# Editing a helical minibinder against a bacterial lipoprotein

This site on a gammaproteobacterial lipoprotein poses a problem of polar complementarity. It offers exposed backbone, acidic and basic side chains, and glycine-rich loops, with only small greasy patches between them. A binder must replace the water around these groups with well-placed partners.

Target: MRPLTRLVPLALLLLAGCAGPLPQPDPQMAWVELRSAPANTLLAERLDGERLSDGRYFQVTPGRHVLEVRFQYELYGGSGGGGGGFGEPVQINCYQQVVYDGFEAGRRYRLEVRPQLRRALALLSDERGEVVARSNFQTSRCPPY

Starting binder, 82 residues: NRQRLYREYQQLRRQRDRLVRRLRRLRRQLRELQRRLARSGGRSQRDAVEIEQVREQIESIERRIRRVDRELSPYGPYFPAQ

Backbone model:
């Protein structure tokens, strides 16, 4: 019987299953927090085309950046859904970009993402709550659509 | 009236079936993510974040199923399980 062996694997699984603490914001950069309804999956996917390793936030230098999120939600079709999947929701998995050229050092922004039918609406707001950028649906990829 | 009671019971049963199907989908998704994280040796922070979000959705669905089961309980004497 090796009870110490069980403690080590369990601890490793807990750490691997936990995202860990958020890093401290760099005052030379802008911080972008993500927000969505709890039932949805929302991840920071790419910054300026480069895949992010953390997915909980964006941290960007001042100036212009392209933020891309992956947003997963269910769309219930009701009577309007497809025949084969009647009553079953469709899982939508959007890759949605937002471009903003006014990021300022030491500022916090919020990127709120919510469903808009078969597309993701992403709204970037500043600390005052003013929307400063929004998604362009022409840059959306929302499988299975 | 008896027809209204049956319709209410059927609505709860249909709701429960939908929640169970969603729970199965979420559990499959969780297993796929856990396998992906294991292939990375536990080093993918992105997969860990996604796993946490999916676990929260599973817990929410489980709570909703328990609520529906409590609402179904009074119908047991009228509509035994078939």

Nothing here is assayed: all structures and binding effects are model predictions. Each mutant is built on and compared with the reference, the best design so far.

## Helix 2 and its helix 1 neighbours

Q45L with R46Q and Q53E is worth a look, because it is predicted to impair binding severely. No reliable complex emerges. In the reference, Q45 hydrogen-bonds to the backbone of target A19, R46 to that of target A44 and L52, and Q53 to that of target L42. R46 also pairs with target E45. Any of these replacements could be responsible.

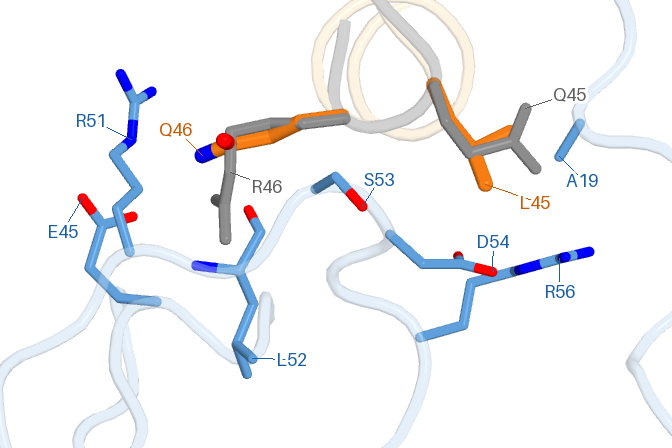
R46Q and Q45L overlaid on the reference pose near target A19, E45 and L52, with old side chains gray, new ones orange and target residues blue. In every panel, a dashed line is a polar contact in that particular model; the text follows the consensus of the predictions, so the two can differ.

L37G with R46V is annotated as a probably worse binder in the model. G37 gives up packing on target A16. V46 keeps the main-chain hydrogen bond to target S53 but loses arginine's salt bridge and its bonds to target A44 and L52. Q45 also leaves target A19. Arginine's reach and charge plausibly matter, though the edits are not separated.

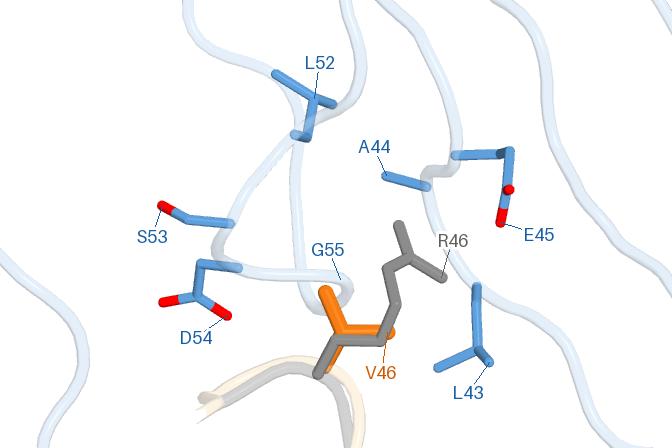
R46V beside target A44, E45, L52 and S53.

For L37N, V49A and Q53E, predicted binding heads steeply downward, with no dependable pose. Alanine shortens a side chain that rests on target L43 and R56, while glutamate lacks the amide donor that Q53 can offer the backbone of target L42. L37's contact with target A16 is also at stake.

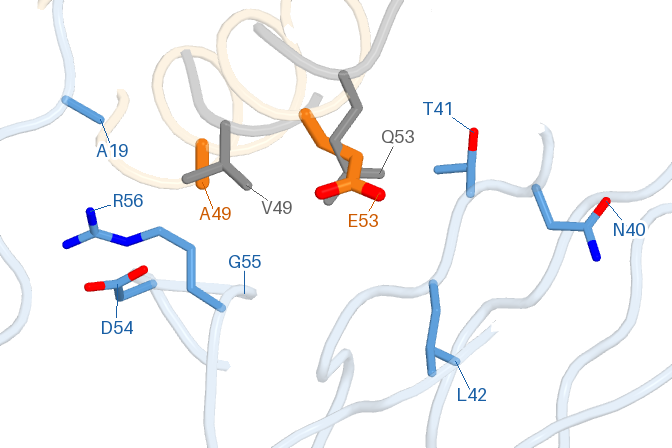
V49A and Q53E near target T41, L42 and R56.

It would seem that R25K leaves predicted affinity lower. R25 forms salt bridges with target E74 and E88 and lies against target P89, whereas K25 holds no lasting contact. The charge is unchanged, so arginine's broad guanidinium group probably spans these acids better.

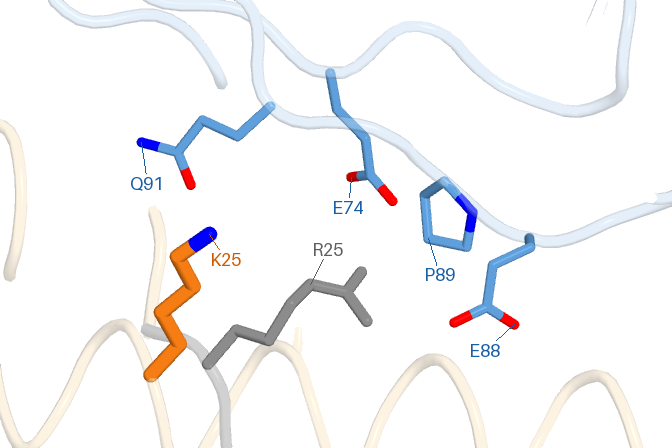
R25K near target E74, E88 and P89.

If Q29R, Q45A and E52A are applied, binding is expected to fall sharply. The complex cannot be placed reliably. The edited residues had hydrogen-bonded to target Q72, hydrogen-bonded to target A19 and packed on target C18, respectively, and their shares of the loss are unknown.

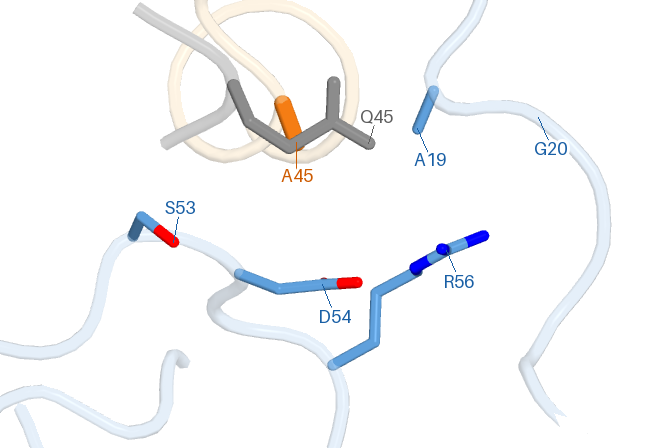
Q45A near target A19 and D54.

G42I is worth a look, because it leaves predicted binding about the same. Neither residue at this binder loop position stays in contact with the target, so the added bulk apparently has nothing to grip.

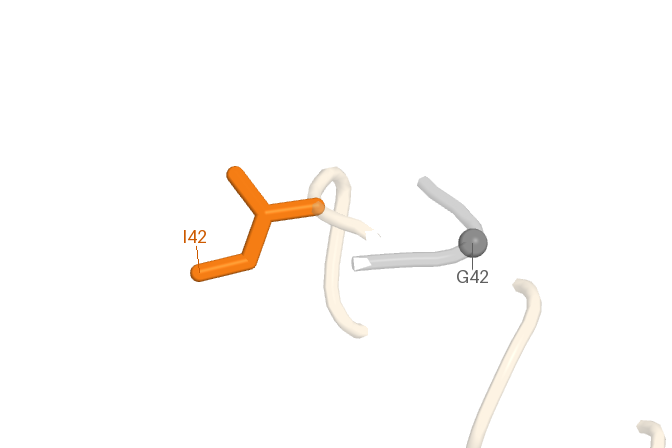
G42I with the reference overlaid on the mutant's pose, and no target residue close enough to draw.

Q45K, E50I and E52H together read as a probably much worse binder in the model, again without a trustworthy pose. Isoleucine might preserve E50's packing on target L43 but cannot keep its salt bridge to target R70. The residues facing target C18 and A19 change too, so the cause is unresolved.

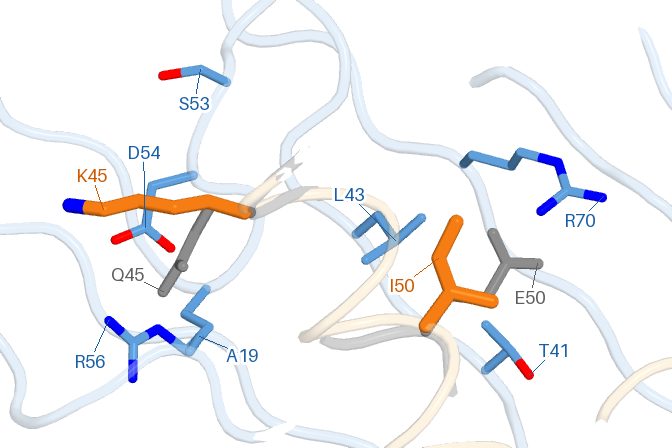
Q45K and E50I near target A19, L43 and R70.

For Q53F, the predicted direction is far downward, and no credible complex forms. Q53 lies on target T41 and hydrogen-bonds to the backbone of target L42. This lone edit suggests that the strand wants a slender polar partner, which a phenyl ring cannot be.

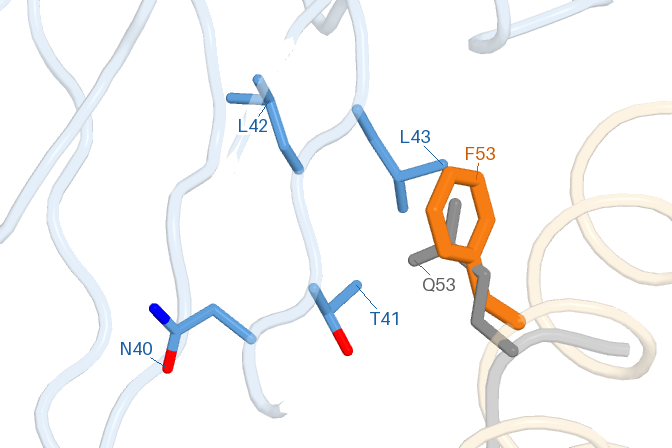
Q53F beside target T41 and L42.

It would seem that A48R leaves predicted affinity higher. Alanine touches only target A19. Arginine extends along target G17, C18 and A19 and hydrogen-bonds to the C18 backbone, while Q45 gains a bond to target D54. A long donor side chain appears to suit this exposed stretch. The mutant becomes the reference.

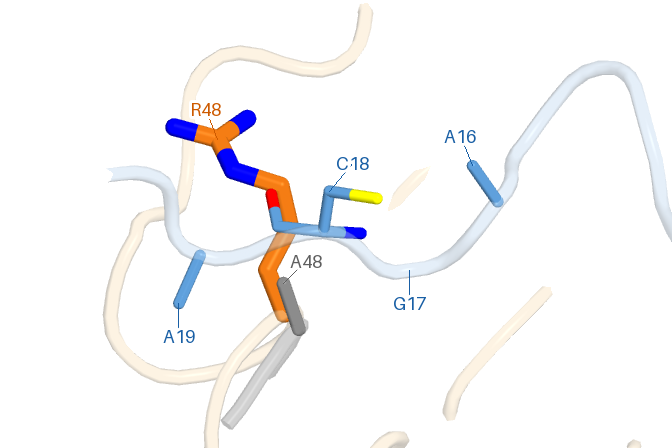
A48R alongside target G17, C18 and A19.

If R18M, I51S and Q53N are applied, predicted binding goes down. M18 packs on target Y76, which R18 only grazed, and S51 loses a faint touch on target G17. N53 misses the backbone of target L42, probably because it is shorter than glutamine. Elsewhere, R21 loses its salt bridge to target E88 and V49 its packing on target L43.

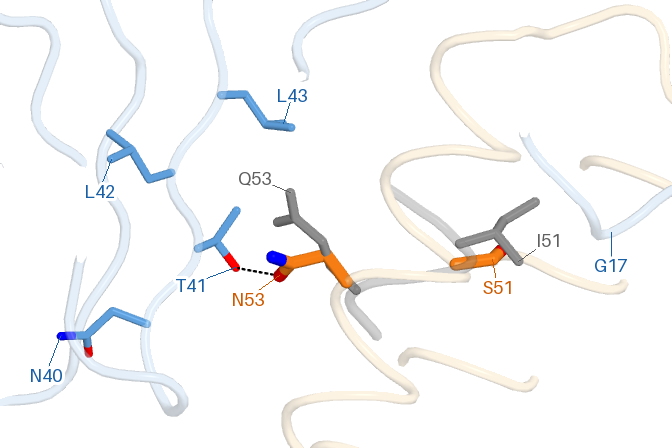
Q53N and I51S near target G17, T41 and L42.

## Early helix 1 and the flanking contacts

Q11D with L19H is worth a look, because it improves predicted binding. Neither position holds a steady target contact before or after, so the contacts do not explain the gain. Both edits enter the reference.

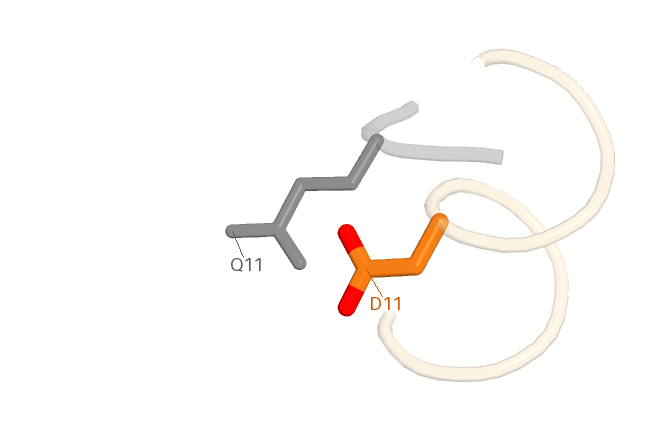
Q11D, with no target residue close enough to draw.

The annotation for R18Q, R22H and Q57N is a probably better binder in the model. Q18 now packs on target Y76 and P89. H22 gives up arginine's salt bridge to target E74 and bond to the A39 backbone, but packs on target E74 and Y76 and hydrogen-bonds to the tyrosine, as H19 now does too. N57 keeps glutamine's bonds to target N40 and T41 and adds one to the A39 backbone. Either cluster could supply the gain, and all three edits carry forward.

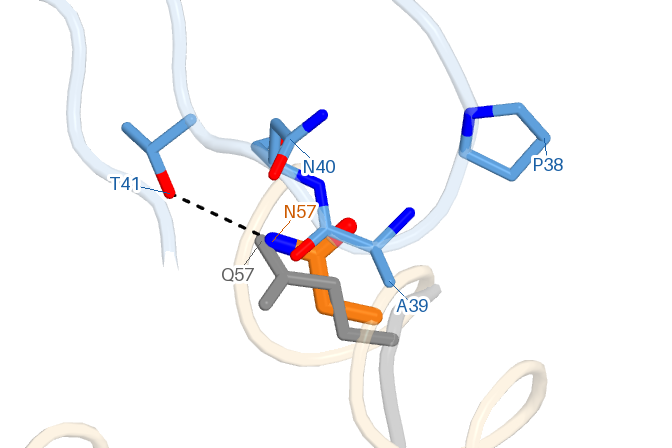
Q57N beside target A39, N40 and T41.

Q18N, Q29E and E52R send predicted binding downward. N18 still packs on target Y76 and P89, and E29 still bonds to target Q72. R52, however, loses the hydrogen bond and packing that E52 now makes with target A19, and sits near the positive target R56. The charge reversal is the likeliest cause, though it is not isolated.

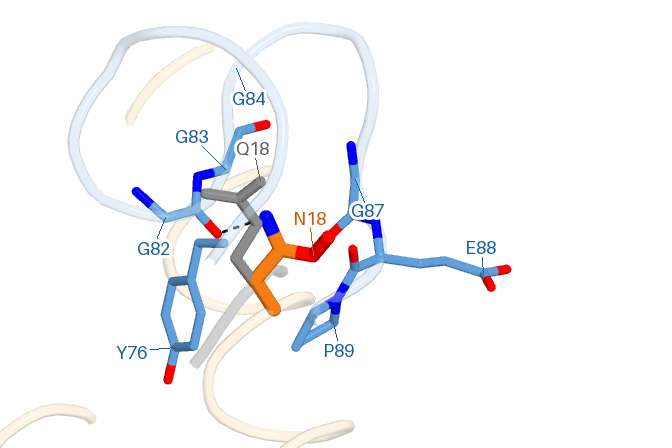
Q18N near target Y76 and P89.

It would seem that R14L, Q29F and L37Y leave predicted affinity much lower. Y37 gains packing and a backbone bond at target A16. However, L14 leaves target F86, F29 loses the bond to target Q72, and Q18 and H19 both slip off target Y76. The new contact apparently cannot offset these losses.

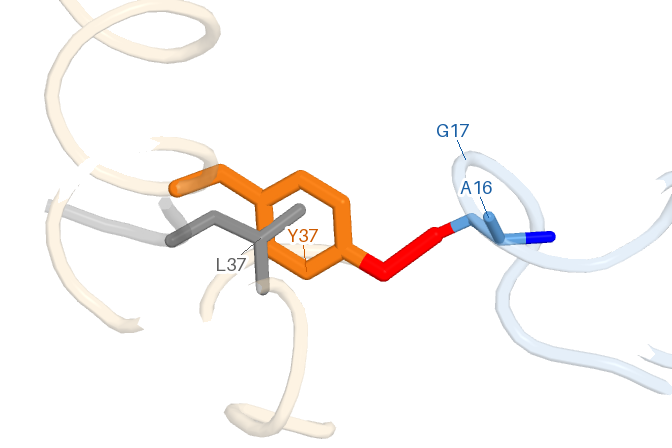
L37Y beside target A16 and G17.

If Q45S, E52I and N57G are applied, binding is expected to go down. S45 loses the bonds to target A19 and D54, I52 packs on target A19 without bonding, and G57 abandons the network at target A39, N40 and T41. Each removes hydrogen bonds, which plausibly explains the decline.

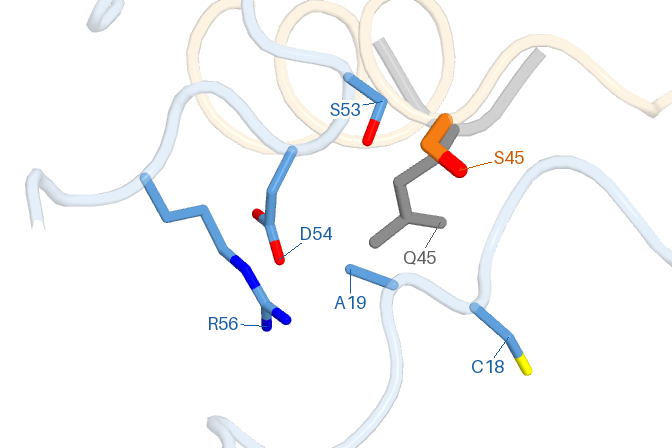
Q45S near target A19, S53 and D54.

R7Q, R14G and R21V are worth a look, because together they improve predicted binding. Q7 brushes target G82 and G83, and G14 trades packing on target F86 for a light touch on G85. V21 keeps the packing on target E88 and P89, while the salt bridge to E88 passes to R25. Less crowding among binder arginines may help, but no edit can be credited alone. All three are kept.

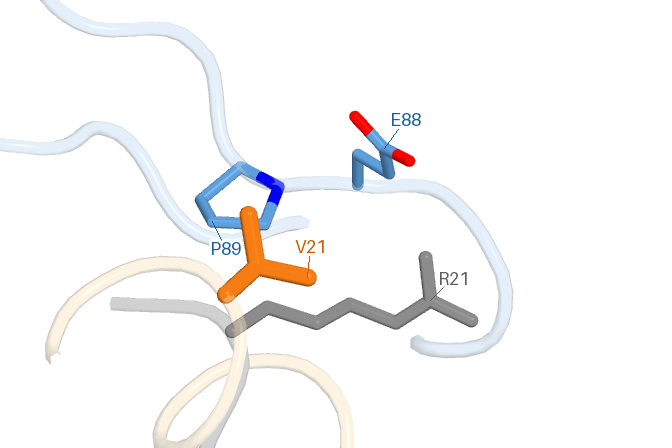
R21V beside target E88 and P89.

## The whole interface

This last mutant is the best overall, with a confidently modelled interface and predicted binding far better than the start. It carries R7Q, Q11D, R14G, R18Q, L19H, R21V, R22H, A48R and Q57N.

Final binder: NRQRLYQEYQDLRGQRDQHVVHLRRLRRQLRELQRRLARSGGRSQRDRVEIEQVRENIESIERRIRRVDRELSPYGPYFPAQ

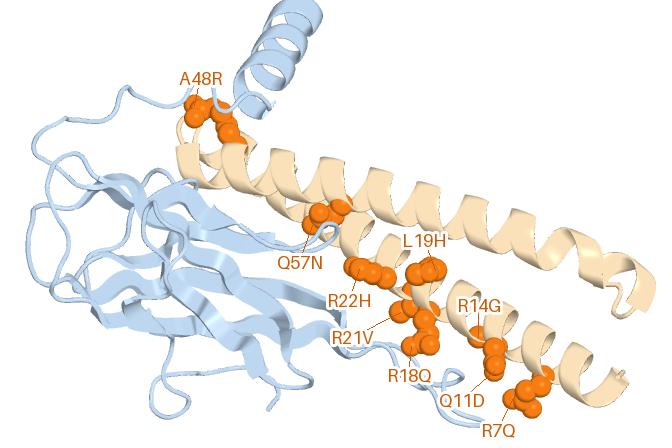
The final complex, with the target pale blue, the binder pale orange and side chains that differ from the start shown as orange spheres.

The predictions favor polar side chains long enough to reach the target's exposed backbone. On helix 2, single edits support glutamine over phenylalanine at 53, facing target L42, and arginine over alanine at 48, along target C18 and A19. Grouped edits suggest keeping Q45 and E52 at target A19, R46 at target E45, and N57 at target A39 to T41. They also point to V49 on target L43 and E50 paired with target R70.

On helix 1, the predictions favor arginine at 25 for target E74 and E88, and suggest a hydrogen-bonding residue at 29 for target Q72. Q18, H19 and H22 surround target Y76, and a compact valine suffices at 21. They argue against lysine at 25, an aromatic ring at 53 and, less certainly, positive charge at 52 or replacing backbone-binding side chains with short or greasy ones.